Designing a minibinder against a bacterial heme oxygenase

The target was the biliverdin-producing heme oxygenase from Rhodospirillales bacterium YIM 152171, a member of an enzyme family that opens the heme ring. The binding site was mostly helical, with a hydrophobic, glycine-rich patch bordered by charged side chains.

Target sequence: MRERLRRSTATLHRRAEAAMALESRLASPESYRLLLCRLLGLHRPLETAMPRIGWSGTGIDIPARRKCGWLEADLRDLGTGEAALAAIPSCPFLPRLESAAAGLGALYVSEGASLGGRIVLRQASQRLGIDARHGGRFFASYGPDTGPMWRACVTALDTLDCRSPAADEAQAAAEAMFVAFETWLSMPRAS

Starting binder, 64 residues: MTAFFRFWYVIDFLDDSAENNPEARELFRKAADMLDDDDFFDDDDQISRLFDRAYDLAERLEND

Predicted structure:
Amino acid sequence: MRERLRRSTATLHRRAEAAMALESRLASPESYRLLLCRLLGLHRPLETAMPRIGWSGTGIDIPARRKCGWLEADLRDLGTGEAALAAIPSCPFLPRLESAAAGLGALYVSEGASLGGRIVLRQASQRLGIDARHGGRFFASYGPDTGPMWRACVTALDTLDCRSPAADEAQAAAEAMFVAFETWLSMPRAS
Amino acid sequence: MTAFFRFWYVIDFLDDSAENNPEARELFRKAADMLDDDDFFDDDDQISRLFDRAYDLAERLEND
Repeated sequence: MRERLRRSTATLHRRAEAAMALESRLASPESYRLLLCRLLGLHRPLETAMPRIGWSGTGIDIPARRKCGWLEADLRDLGTGEAALAAIPSCPFLPRLESAAAGLGALYVSEGASLGGRIVLRQASQRLGIDARHGGRFFASYGPDTGPMWRACVTALDTLDCRSPAADEAQAAAEAMFVAFETWLSMPRAS
Repeated sequence: MTAFFRFWYVIDFLDDSAENNPEARELFRKAADMLDDDDFFDDDDQISRLFDRAYDLAERLEND
């Protein structure tokens, strides 16, 4: 499954990177804060959906993978008030996640993205003076546990038979997650 | 240099290839050291060289 998803999403990786627009997002504290708002808008509905999936037998600990707390703490550090934080718009484009296979496909995207966070954190630190304890929690991710957390996702994904309908579901969910990331990050503010 | 989804692509490729390819295994160790070492990220040339080597290896393996 891992190789299948990597090949099927190769172009989508590049499109999502372009939609991140990191050069402009890291240009000022306000553009960085707006990036975190957009990321929270993706992660809130995702983290509402994930616990409703039957994860039994996958080895995945969904509570341990929550990122909204990090994004909210980072936004507070950057001066976002509680009323504004609660009012941040949510992405309406997330795929329906009705099976463990679809959930694993979505998790492949949300957890895989964490591997690139350390590079972003370094650049945000140099340009904006943020760090892993002030504005940079989301991009710091699991810190030294980031690799192990990713490997657990890959192990679970690789239990799927690549010739099965479950593999097709996982691939469709991963592709839809990349498209949602690209579309949502490319949109102007909701006004 | 900015790279979020692209660094993930590279790391995933190297980790997946490392069992059967000594060059992928070496590059993966370098990438893992970069993730664990804050001072290592202060050298943009090392990051760029990692990406260039990883993409070159991926192209060679796809043509075999």

The binder laid its first helix across the site, while a later loop and the start of its third helix met the target's R118 and R122. Each mutant was compared with the parent sequence, meaning the best design up to that point. All structures and binding effects described here were computed, and none were measured.

The first mutant combined Y9L and D16W in helix 1. Y9 had rested against the target's R6, A10 and H13, while D16 had touched the target's R2, formed a salt bridge with its R6 and sat near its like-charged E3. Predicted affinity fell. No reliable bound structure emerged, and either mutation could have been responsible.

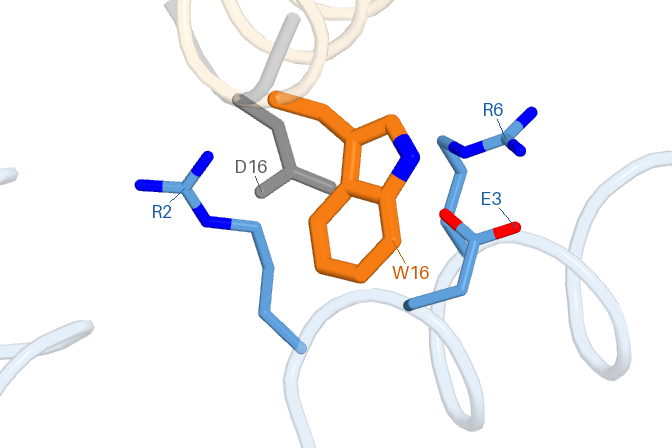
D16W beside the target's R2, E3 and R6, with the old side chain in gray, the new one in orange and target residues in blue. These views use one predicted model apiece and draw its polar contacts as dashes; the text goes by what most predictions agree on, which may be fewer bonds.

D16E lengthened that same aspartate while keeping its charge. It was predicted to be neutral. The glutamate retained the salt bridge to the target's R6 and hydrogen bonded to the backbone of its E3, but remained close to that residue's negative charge.

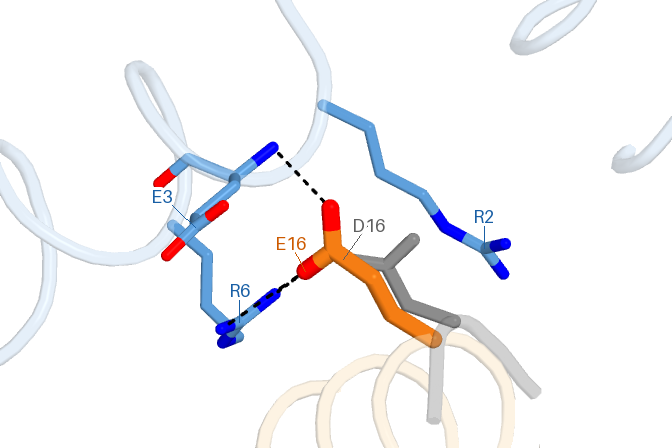
D16E with the target's R2, E3 and R6.

F5V shrank a helix 1 phenylalanine nestled among the target's H13, A16, E17, M20, A113, F178 and F181. The mutation was predicted to weaken binding. The complex could not be modelled with confidence, but valine was probably too short to fill this largely hydrophobic pocket.

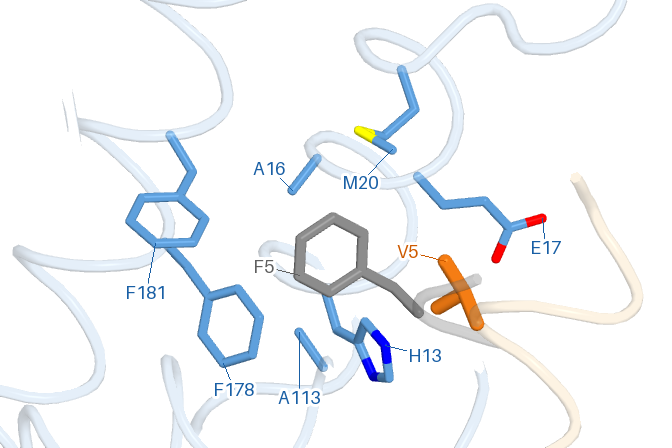
F5V with the target's H13, A16, E17, M20, A113, F178 and F181.

D16N removed the charge from the aspartate lying between the target's R6 and E3. Predicted affinity stayed about level. Asparagine gave up the salt bridge and hydrogen bonded to the target's E3, so lost attraction and relieved repulsion may have cancelled. Nearby, the binder's D12 also lost its salt bridge to the target's R6 and gained a hydrogen bond to its Y108.

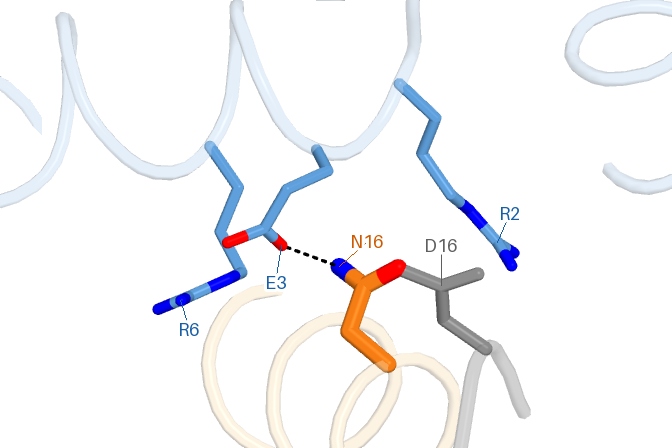
D16N with the target's R2, E3 and R6.

In helix 3, F51P replaced a residue that only grazed the target's I119. It was expected to reduce affinity, and it yielded no dependable pose. So faint a contact hardly explained the result; more likely, proline, which lacks a backbone amide hydrogen, disturbed the helix.

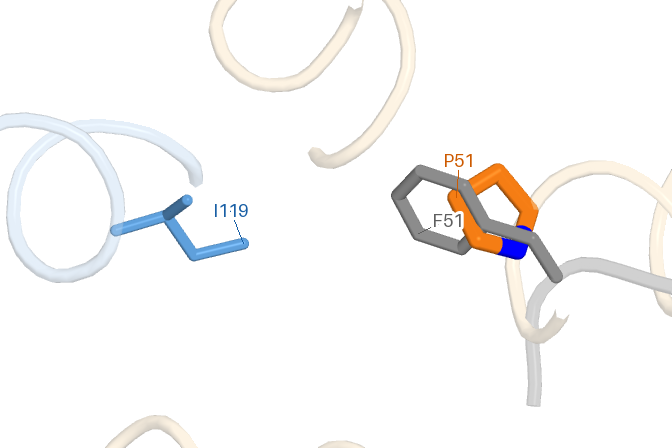
F51P with the target's I119.

F7V trimmed a helix 1 ring that lay against the target's G116 and I119. The modelled interaction was essentially unchanged. Valine reached the same residues, suggesting that a smaller hydrophobic group sufficed here.

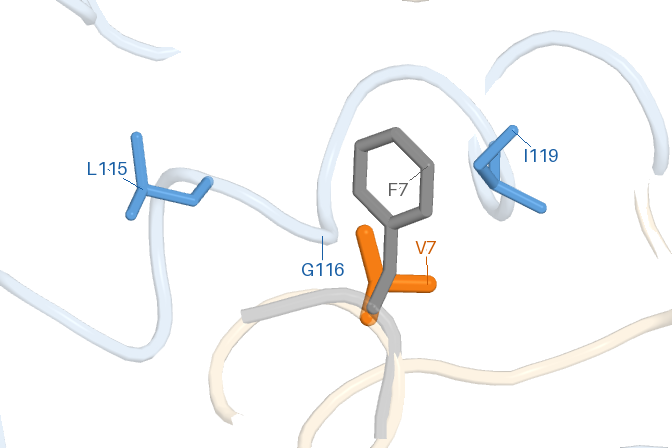
F7V with the target's L115, G116 and I119.

D12E extended a helix 1 aspartate that formed salt bridges with the target's R2 and R6. Predicted affinity rose, and this mutant became the parent sequence. Glutamate exchanged those bridges for a hydrogen bond to the target's Y108 and packing against its R6 and W150, while the binder's F4 and F7 picked up the target's F138 and L115, respectively. The longer reach may have let the helix seat better. The hydrogen bond was perhaps not the whole story, since it had also appeared with D16N.

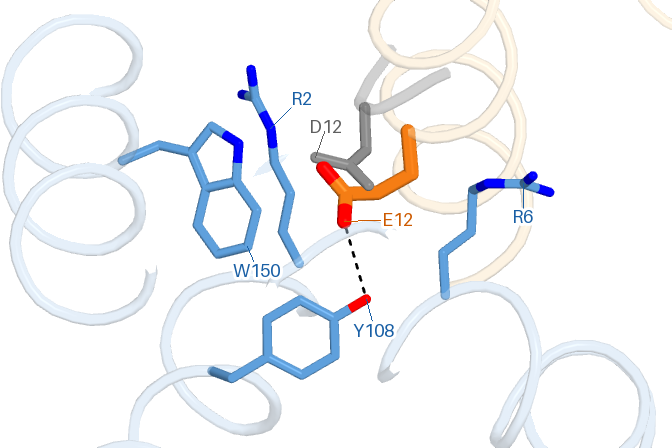
D12E with the target's R2, R6, Y108 and W150.

F7E and M34D were then introduced together. F7 now touched the target's L115, G116 and I119, whereas M34, in helix 2, only brushed its R118. The pair was predicted to be strongly deleterious, and no trustworthy complex was obtained. A charge against a hydrophobic surface could have been costly, as could an aspartate within helix 2, but their effects were not separated.

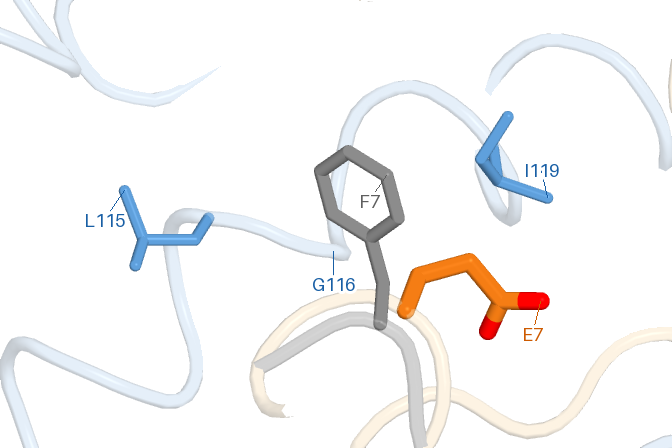
F7E with the target's L115, G116 and I119.

F4P altered the start of helix 1, where phenylalanine contacted the target's M20, A113, G116, G117, V120, F138 and F139 and made a backbone hydrogen bond to its E17. Predicted affinity changed little. Proline lost that bond and the aromatic contacts, settling against the target's E17, L22, G116 and V120. Proline often suits a helix's first turn, and a new hydrogen bond from the binder's Y9 to the target's R6 may have helped compensate.

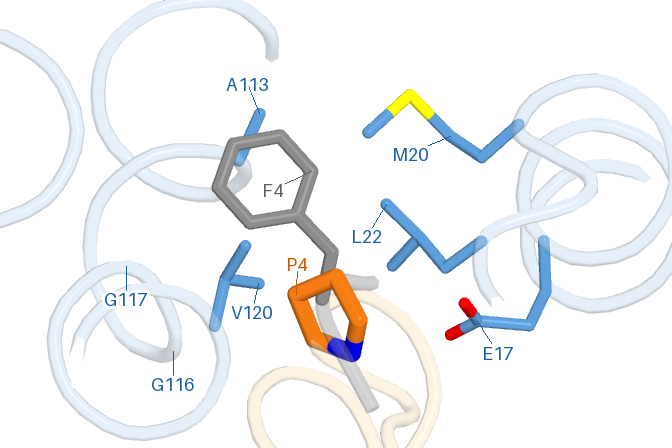
F4P with the target's E17, M20, L22, A113, G116, G117 and V120.

Another mutant paired R6K with F41N. The binder's R6, in helix 1, had leaned on the target's E17 and hydrogen bonded to it through the backbone; F41, in a loop, had covered the target's R118 and I119. The modelled interaction got weaker, and the pose was uncertain. Losing the ring's packing was a plausible cause, though the lysine could also have contributed.

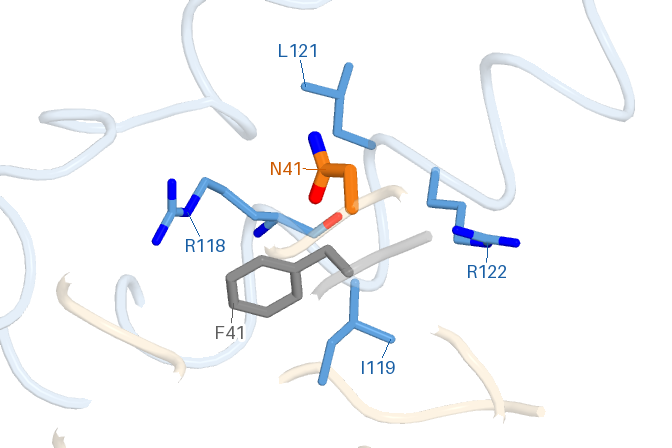
F41N with the target's R118, I119, L121 and R122.

Y9K put a positive charge where tyrosine met the target's A10 and H13. This was predicted to weaken binding. Lysine lost both contacts and ended up near the target's R14, so charge repulsion probably compounded the missing packing.

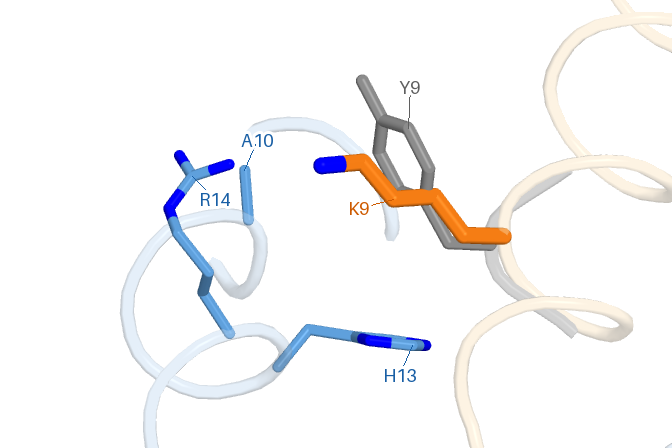
Y9K with the target's A10, H13 and R14.

W8F changed a helix 1 tryptophan enclosed by the target's H13, Y108, V109, G112, A113, L115, W150 and F178. Predicted affinity rose sharply, and the mutation was carried forward. Phenylalanine kept these contacts except for A113 and L115. The smaller ring may have fitted a pocket that tryptophan crowded, although the contacts alone did not account for so large a gain.

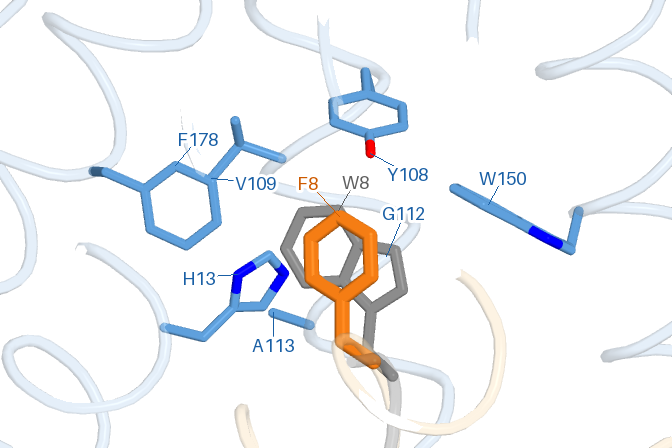
W8F with the target's H13, Y108, V109, G112, A113, W150 and F178.

D15H and L35V came as a pair. D15, in helix 1, had formed a salt bridge with the target's R2; L35, in helix 2, had touched its L115 and G147 and made a backbone hydrogen bond to its R118. The combination was expected to enhance affinity, and both mutations joined the parent sequence. Histidine hydrogen bonded to the target's R2, while valine traded G147 for T146 and kept the other contacts. Either might have improved the fit, and neither was tested alone.

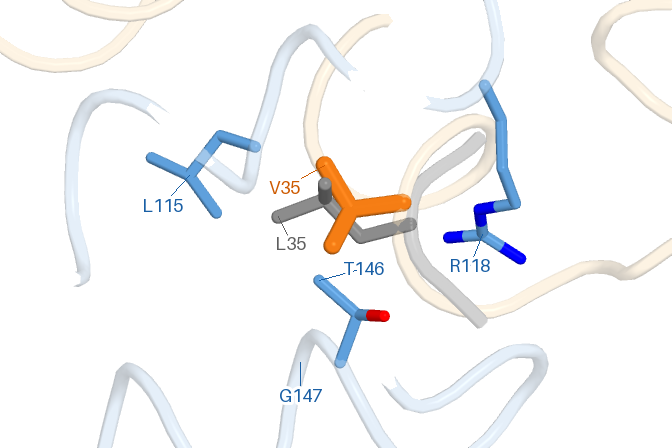
L35V with the target's L115, R118, T146 and G147.

F40L changed a loop residue with no persistent target contact. It was predicted to be neutral. Leucine made no lasting contact either, which probably explained the indifference.

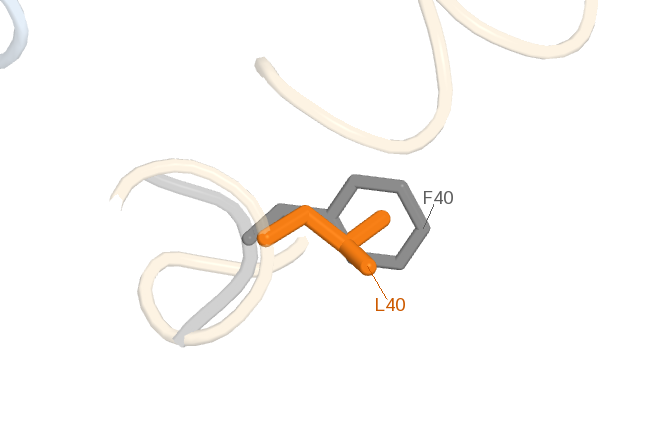
F40L, with no target residue close enough to be drawn.

F41Y added a hydroxyl to the loop ring lying on the target's R118 and I119, at a position whose backbone hydrogen bonded to its R122. Predicted affinity held steady. Tyrosine preserved these interactions, and its hydroxyl apparently added little.

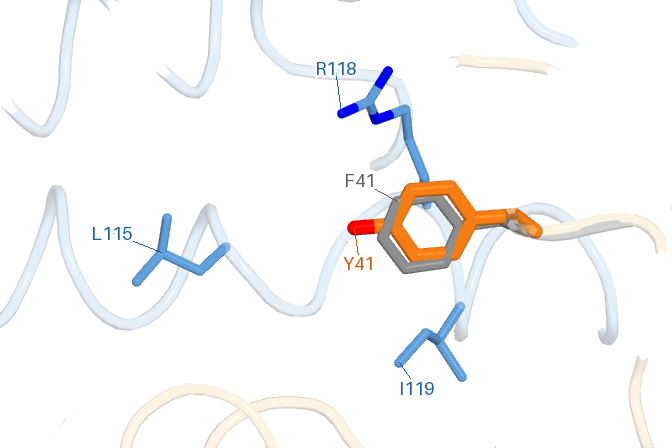
F41Y with the target's L115, R118 and I119.

The best design carried W8F, D12E, D15H and L35V. Its interface was modelled confidently, and its predicted affinity was far higher than that of the starting binder.

Final sequence: MTAFFRFFYVIEFLHDSAENNPEARELFRKAADMVDDDDFFDDDDQISRLFDRAYDLAERLEND

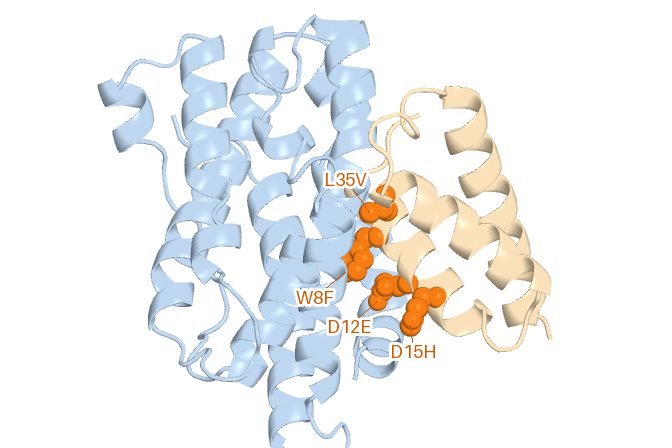
The final complex, with the target in pale blue, the binder in pale orange and side chains that differ from the start as orange spheres.

Overall, the predictions favored a first helix anchored by well-fitted rings: phenylalanine over valine at binder position 5, near the target's M20 and F181, and phenylalanine over tryptophan at position 8, near its Y108 and W150. They preferred glutamate to aspartate at position 12, within reach of the target's Y108, and favored histidine at 15 and valine at 35 as a pair. Position 7 accepted phenylalanine or valine, position 41 phenylalanine or tyrosine, and positions 4, 16 and 40 also allowed some latitude.

The predictions argued against lysine at binder position 9, beside the target's R14, and proline at 51, within helix 3. Less certainly, because the evidence came from paired mutations, they discouraged charged or polar replacements for the rings at positions 7 and 41, which covered the hydrophobic surface around the target's I119.